Reshaping a nanobody against FecR

The starting design was a nanobody of 123 residues, modelled with its long CDR3 loop lying along a strand of the target, the iron(III) dicitrate sensor protein FecR, and its CDR1 and CDR2 loops against a neighbouring helix. All structures and outcomes here came from computational prediction, and real binding may differ. Residues are numbered sequentially along each chain, without an antibody numbering scheme.

Target sequence: MLTFHDAPLSEVVETLARYRSGVLRCDPAVADLRLSGTFPLGDPDAILQVIAQTLPITLRFITRYWVTLVPA

Starting nanobody: QVQLVESGGGLVQAGGSLRLSCAASGSTSSAVFRGWYRQAPGKERELVAAIIGRGRLIYADSVKGRFTISRDNAKNTVYLQMNSLKPEDTAVYYCNFIKATRRGNTVRFDDYWGKGTPVTVSS

The two are predicted to dock like this:
Amino acid sequence: MLTFHDAPLSEVVETLARYRSGVLRCDPAVADLRLSGTFPLGDPDAILQVIAQTLPITLRFITRYWVTLVPA
Amino acid sequence: QVQLVESGGGLVQAGGSLRLSCAASGSTSSAVFRGWYRQAPGKERELVAAIIGRGRLIYADSVKGRFTISRDNAKNTVYLQMNSLKPEDTAVYYCNFIKATRRGNTVRFDDYWGKGTPVTVSS
Repeated sequence: MLTFHDAPLSEVVETLARYRSGVLRCDPAVADLRLSGTFPLGDPDAILQVIAQTLPITLRFITRYWVTLVPA
Repeated sequence: QVQLVESGGGLVQAGGSLRLSCAASGSTSSAVFRGWYRQAPGKERELVAAIIGRGRLIYADSVKGRFTISRDNAKNTVYLQMNSLKPEDTAVYYCNFIKATRRGNTVRFDDYWGKGTPVTVSS
């Protein structure tokens, strides 16, 4: 379980990066979006998809091993 | 404010099928994740299948081609059709929903879990 309390998206991204291979980055334009909640750890990419469906962001694949969260 | 009740578990022979149901009470209009986890004795809980947002589907590699997740919006219910069951599918299956709401400058994610429904697949 990962829990965030009014955390900036940049902190969420750093935490998720620990649980997946490759590079995960957060564009400064969206870094200060805030979220709270508890997420099961099971699949960090599922968590990223939930976040992308909820916040005004898009997942941009620079390579298949490098993902950046950017403004939608 | 959301209660989830699983049903449809039980004992089944290998190669058989089961259909799990997860009935939700309360408002789920803001749900961004609807899914099934399972936990076998001595193992970590793992994601089995999920519907993300408006309809993106995710399956664990171990169940692809055998399990199908679906939903019935009118009944506020999520289903897991489990075919070609194997003994390694033996676990307690849990329904999980995540809702997202805006609270001031923060988006809040609230998770809801059912009590679980046991599934045993005998060889």

In CDR3, Val107 and Phe109 made backbone hydrogen bonds to the target strand at Arg34 and Ser36, and the Phe109 ring lay among the target's Leu35, Phe39, Val50 and Thr54. The nanobody's Val32, Phe33 and Ile52 gathered around Val50 on the helix. From the framework, Tyr37 and Trp113 rested on the target's Pro40, and Leu47 on its Asp43. Each candidate carried swaps in the nanobody and was compared with the baseline, the best design up to that point.

1. The first swap, D111N, changed a CDR3 aspartate that only grazed the target's Met1 and Thr38. This candidate was superior by the score and became the baseline. Asn111 formed a hydrogen bond to the backbone of Thr38, and the nanobody's Val32 and Ala100 reached the target's Thr54 while Arg102 reached its Pro56, although Thr106 lost some contacts. An amide can donate a hydrogen bond where a carboxylate cannot, which probably helped seat the loop.

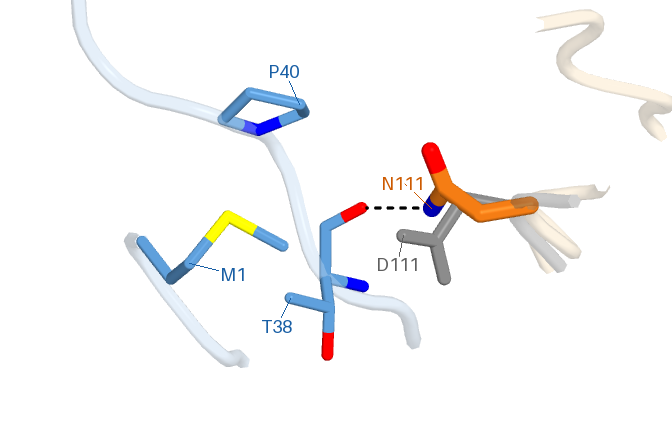
D111N is shown with the target's Met1, Thr38 and Pro40; in the close-ups the old side chain is gray, the new one orange and the target's residues blue. The close-ups each come from a single predicted structure, whose polar contacts are dashed; the text goes by what most predictions agree on, which may be fewer bonds.

2. N111E replaced that asparagine, with its bond to the Thr38 backbone, by glutamate. The score judged it inferior, so Asn111 stayed. Glu111 leaned on Thr38 without the bond, and the nanobody's Asn105 lost its backbone pairing with the target's Arg34. The return of an acid appeared to undo much of the previous rearrangement.

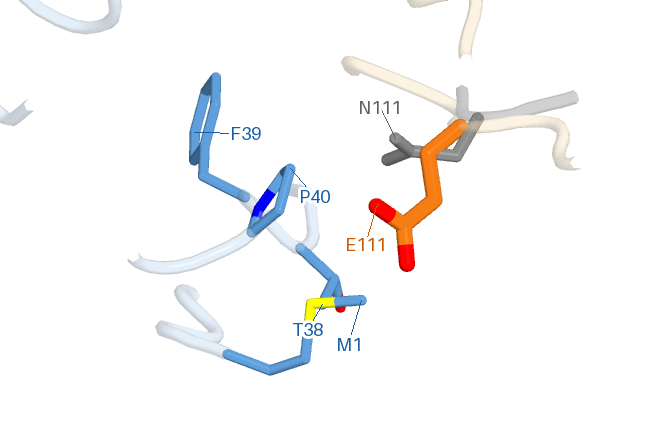
N111E is shown with the target's Met1, Thr38, Phe39 and Pro40.

3. In CDR2, R56Q changed an arginine that lay against the target's Gln49 and hydrogen-bonded to it. The result was about level with the baseline, which was retained. Gln56 kept the packing but not the bond, suggesting that neither the bond nor the positive charge contributed much.

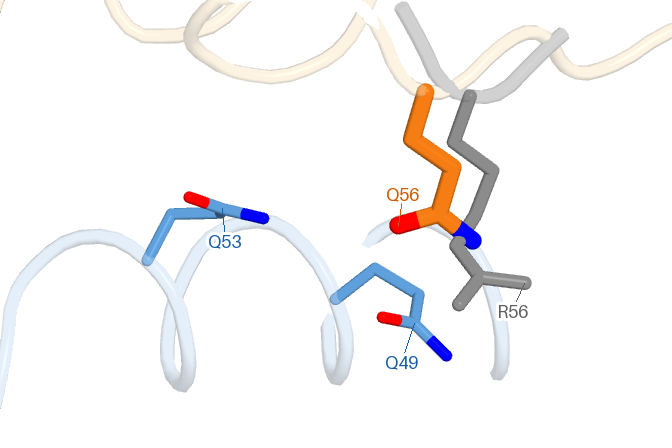
R56Q is shown with the target's Gln49 and Gln53.

4. G53F+R102L altered the nanobody's Gly53, which just brushed the target's Gln53, and Arg102, which rested on the target's Pro56. By the score, the pair was far inferior and was discarded. Phe53 met Gln53, but Leu102 found no stable partner, and the nanobody's Val32, Ile52 and Arg56 each lost a contact with the helix. A bulky ring may have crowded CDR2, or CDR3 may have missed its arginine; the two effects could not be separated.

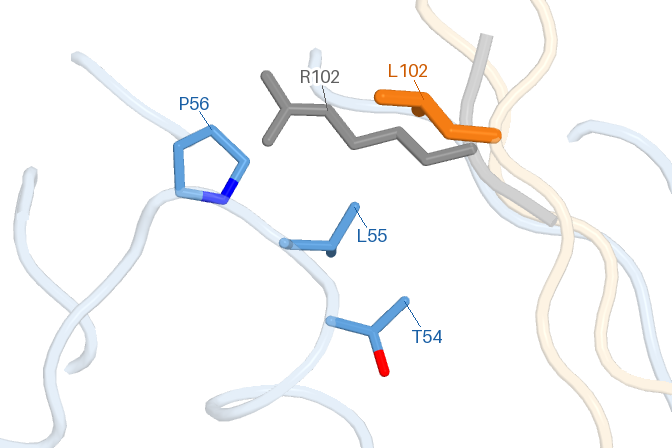
The R102L swap is shown with the target's Thr54, Leu55 and Pro56.

5. F109M exchanged the CDR3 ring that sat among the target's Leu35, Phe39, Val50, Ile51 and Thr54. Methionine proved inferior by the score, and phenylalanine remained. Met109 preserved the backbone bond to Ser36 but no longer reached Leu35 or Ile51. A slender, flexible chain probably filled this hydrophobic pocket less completely than a broad ring.

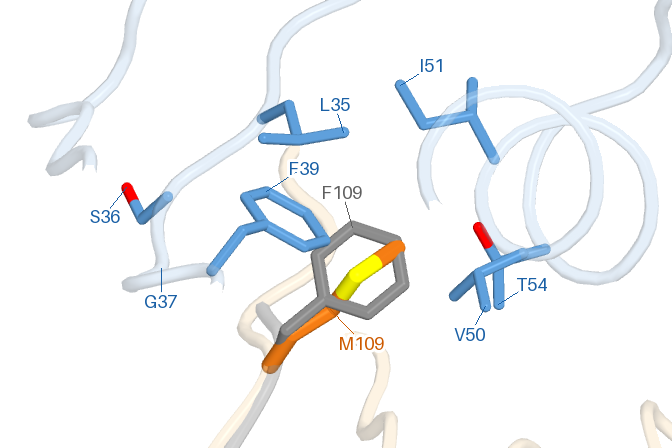
F109M is shown with the target's Leu35, Ser36, Gly37, Phe39, Val50, Ile51 and Thr54.

6. Next came I58R+T106S, where Ile58 had touched the target's Ala46 and Thr106 its Arg34. The candidate came out superior by the score, and both swaps entered the baseline. Arg58 kept the Ala46 contact and added a salt bridge to the target's Asp43, while Ser106 made only glancing contact. The nanobody's Ile98 also settled on the target's Phe39. A polar residue plausibly suited the acidic neighbourhood better than isoleucine, but neither swap could be credited alone.

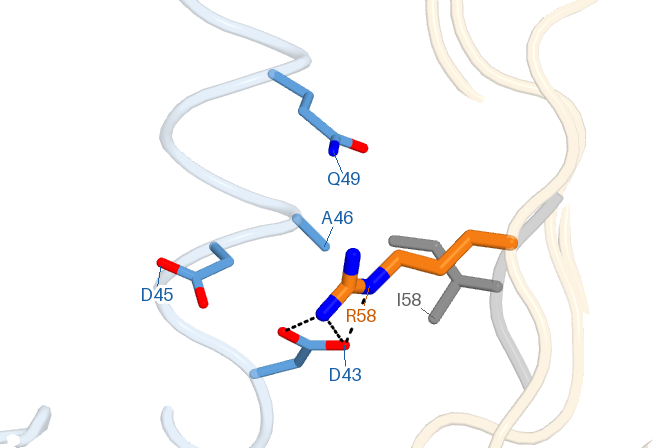
The I58R swap is shown with the target's Asp43, Asp45, Ala46 and Gln49.

7. R56I returned to the CDR2 arginine lying on the target's Gln49. The score rated isoleucine superior, and it was carried forward. Yet Ile56 only skimmed the target's Gln49 and Gln53, so the contacts did not explain the gain. Since glutamine had also removed the charge, without benefit in an earlier baseline, the branched shape may have mattered to the loop itself.

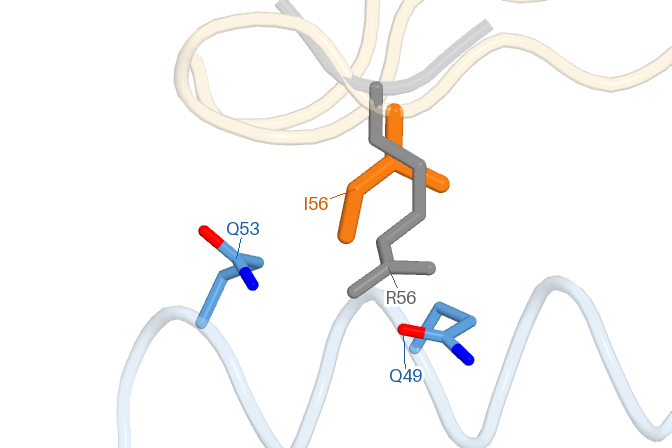
R56I is shown with the target's Gln49 and Gln53.

8. G53Q+R108S changed the glycine at the fringe of the target's Gln53, along with a CDR3 arginine that lay on the target's Ser36. This combination was inferior by the score and was set aside. The new glutamine made contact with its counterpart on the target, whereas Ser108 nearly lost Ser36. Either could have been responsible, though glycine permits backbone angles that other residues strain to adopt, and CDR2 may have relied on that.

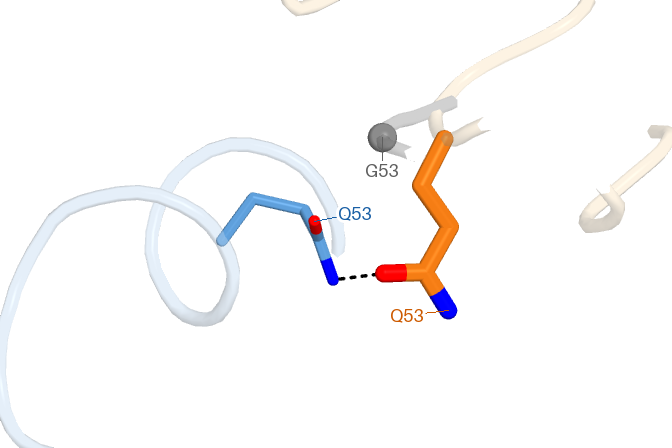
The G53Q swap is shown with the target's Gln53.

9. In I98M+R108D, the outgoing residues were Ile98, against the target's Phe39, and again Arg108, against its Ser36. The score was essentially unchanged, and neither swap was taken up. Met98 still met Phe39, while Asp108 hardly reached Ser36. Unless the swaps offset each other, position 108 tolerated even a charge reversal, which cast suspicion on the glycine swap in the previous candidate.

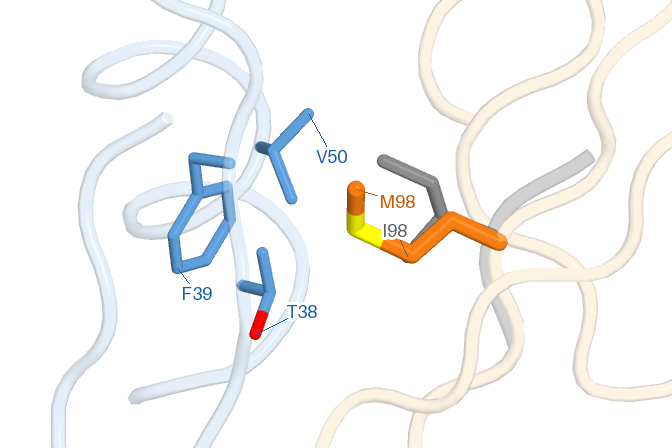
The I98M swap is shown with the target's Thr38, Phe39 and Val50.

10. F33M+G53E replaced a CDR1 ring resting on the target's Val50 and the glycine near its Gln53. The pair fell short, inferior to the baseline by the score, and was dropped. Met33 held on to Val50, Glu53 hydrogen-bonded to the target's Gln53 through a backbone atom, and the nanobody's Arg54 bonded to that residue too. The added bonds thus brought no net benefit, perhaps because giving up glycine carried a larger cost, though methionine may have shared the blame.

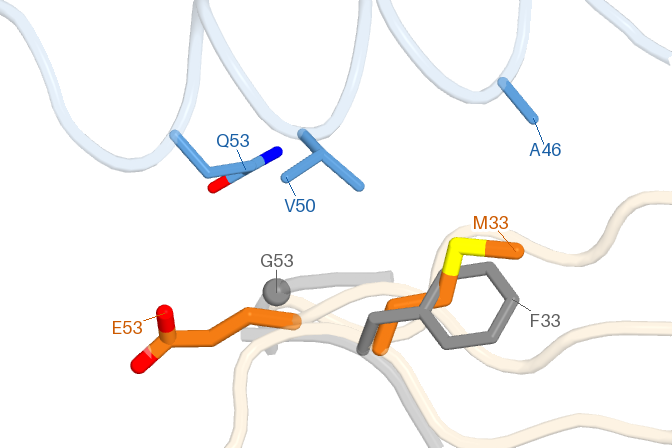
F33M+G53E is shown with the target's Ala46, Val50 and Gln53.

11. F33V+I98M combined swaps at Phe33, on the target's Val50, and Ile98, on its Phe39. Together they were superior by the score and made the new baseline. Val33 scarcely reached Val50, and Met98 stayed on Phe39. Nearby, the nanobody's Tyr37 gained a hydrogen bond to the backbone of the target's Leu41, Leu47 moved from Asp43 onto Leu41, and Asn111 met Pro40. Removing the ring may have let the framework settle closer. Met98 had brought no gain alongside Asp108, which hinted at a role for valine without isolating it.

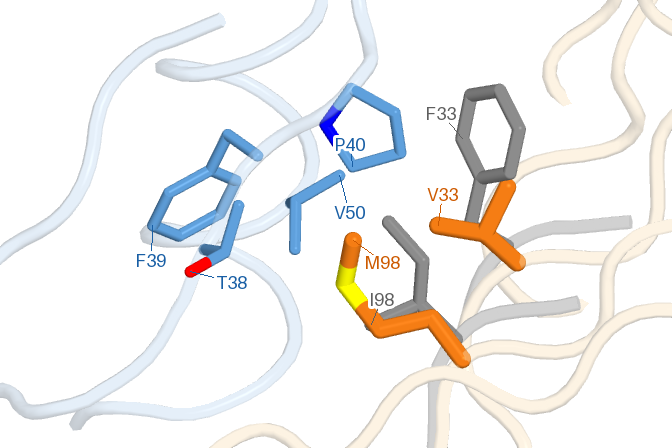
F33V+I98M is shown with the target's Thr38, Phe39, Pro40 and Val50.

12. R58H+N105Q changed Arg58, salt-bridged to the target's Asp43, and Asn105, which touched the target's Leu33 and paired with the backbone of Arg34. The score barely distinguished this candidate from the baseline, which stood. His58 hydrogen-bonded to Asp43 and still touched Ala46, and Gln105 reproduced the asparagine's contacts. Both were apparently adequate substitutes, as might be expected at position 105, where the bond came from the main chain.

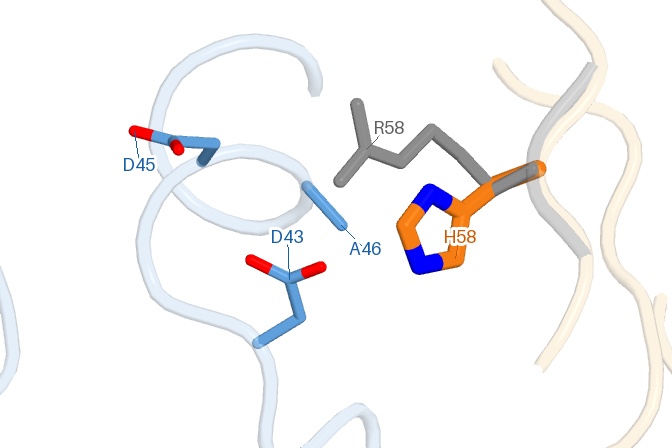
The R58H swap is shown with the target's Asp43, Asp45 and Ala46.

13. With R58S, the arginine spanning the target's Asp43 and Ala46 gave way to a small serine. Again the score was about even, and Arg58 was kept. Ser58 made only faint contact with either residue, so the salt bridge appeared dispensable. The earlier gain from I58R+T106S may instead have come from removing isoleucine, or from Ser106.

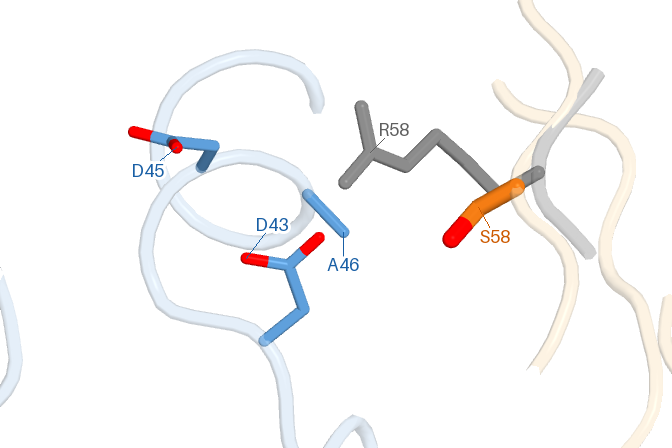
R58S is shown with the target's Asp43, Asp45 and Ala46.

14. V33L+G53N enlarged two residues in light contact with the helix, Val33 at the target's Val50 and Gly53 at its Gln53. An inferior showing by the score left the baseline in place. Leu33 and Asn53 both packed against those partners, but the bond from the nanobody's Tyr37 to the target's Leu41 disappeared. Leucine may have held the framework away again, and the loss of glycine remained an equally plausible cause.

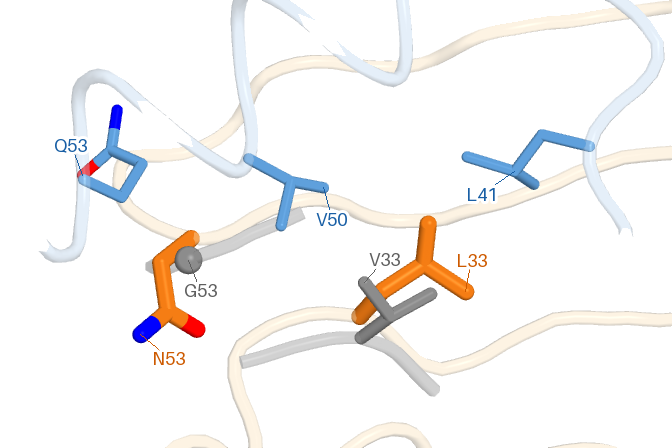
V33L+G53N is shown with the target's Leu41, Val50 and Gln53.

15. V33I+R102L lengthened the valine near the target's Val50 and replaced the arginine on its Pro56. The candidate was inferior by the score, and both swaps were left behind. Ile33 touched the target's Leu41 and Val50, while Leu102 left Pro56 and only brushed Thr54 and Leu55. Leucine may have been too short for that contact, as it seemed in candidate 4, but extra bulk at position 33 could also have hurt.

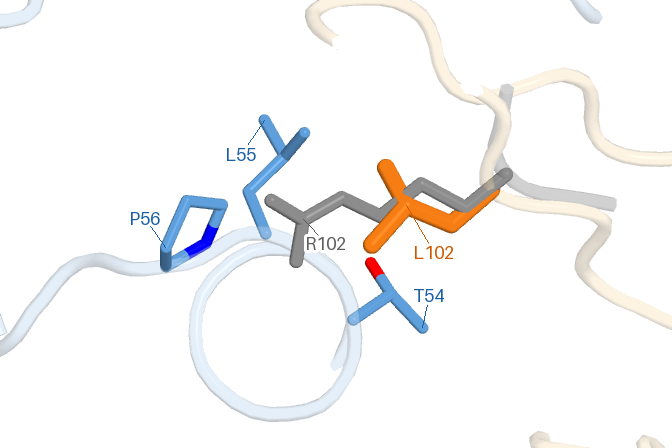
The R102L swap is shown with the target's Thr54, Leu55 and Pro56.

16. N111Q added a methylene to the asparagine that bonded to the target's Thr38 backbone and touched Pro40. Glutamine was inferior by the score, so asparagine stayed. Gln111 made the same contacts, which left the decline unexplained. Possibly the longer chain paid more in strain or lost flexibility to form the same bond.

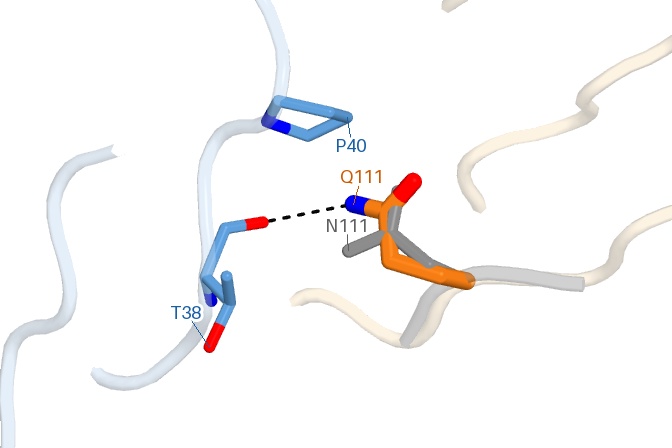
N111Q is shown with the target's Thr38 and Pro40.

The best design overall was candidate 11, carrying F33V+R56I+I58R+I98M+T106S+D111N relative to the start. It was far superior to the starting design by the score, and its interface was predicted with confidence.

Final nanobody: QVQLVESGGGLVQAGGSLRLSCAASGSTSSAVVRGWYRQAPGKERELVAAIIGRGILRYADSVKGRFTISRDNAKNTVYLQMNSLKPEDTAVYYCNFMKATRRGNSVRFDNYWGKGTPVTVSS

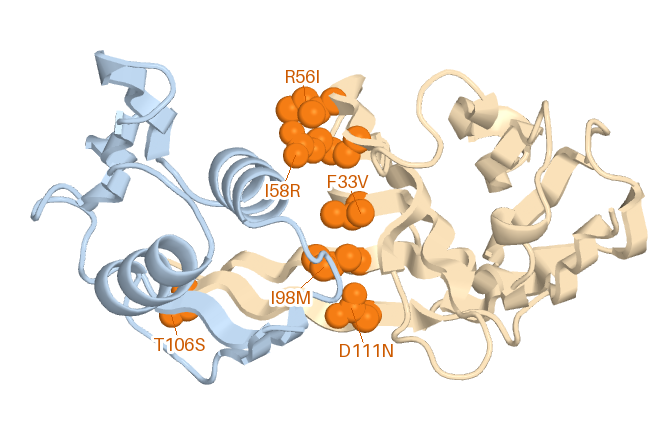
The whole final complex is shown with the target in pale blue, the nanobody in pale orange and the side chains that differ from the start as orange spheres.

The predictions favored a binder that paired its backbone with the target's Arg34 and Ser36, through CDR3 positions 105, 107 and 109, and set an aromatic ring at 109 among the target's Leu35, Phe39, Val50 and Thr54. At 111, they preferred a short, neutral amide for the backbone of the target's Thr38, with asparagine ahead of either acid and of glutamine. Around this core, the binder's Val32 and Ile52 covered the helix, Met98 lay on the target's Phe39, and Tyr37, Leu47 and Trp113 met its Pro40 and Leu41.

Toward the edges, the predictions favored isoleucine at binder position 56 and accepted arginine, histidine or serine at 58, with no need for a salt bridge. A small valine at 33, glycine at 53 and arginine at 102 were also favored, though all on the evidence of paired swaps. The changes to avoid, by these predictions, were trading the ring at 109 for methionine, charging or lengthening 111, and probably adding bulk at 33 or 53 merely to make more contact with the helix.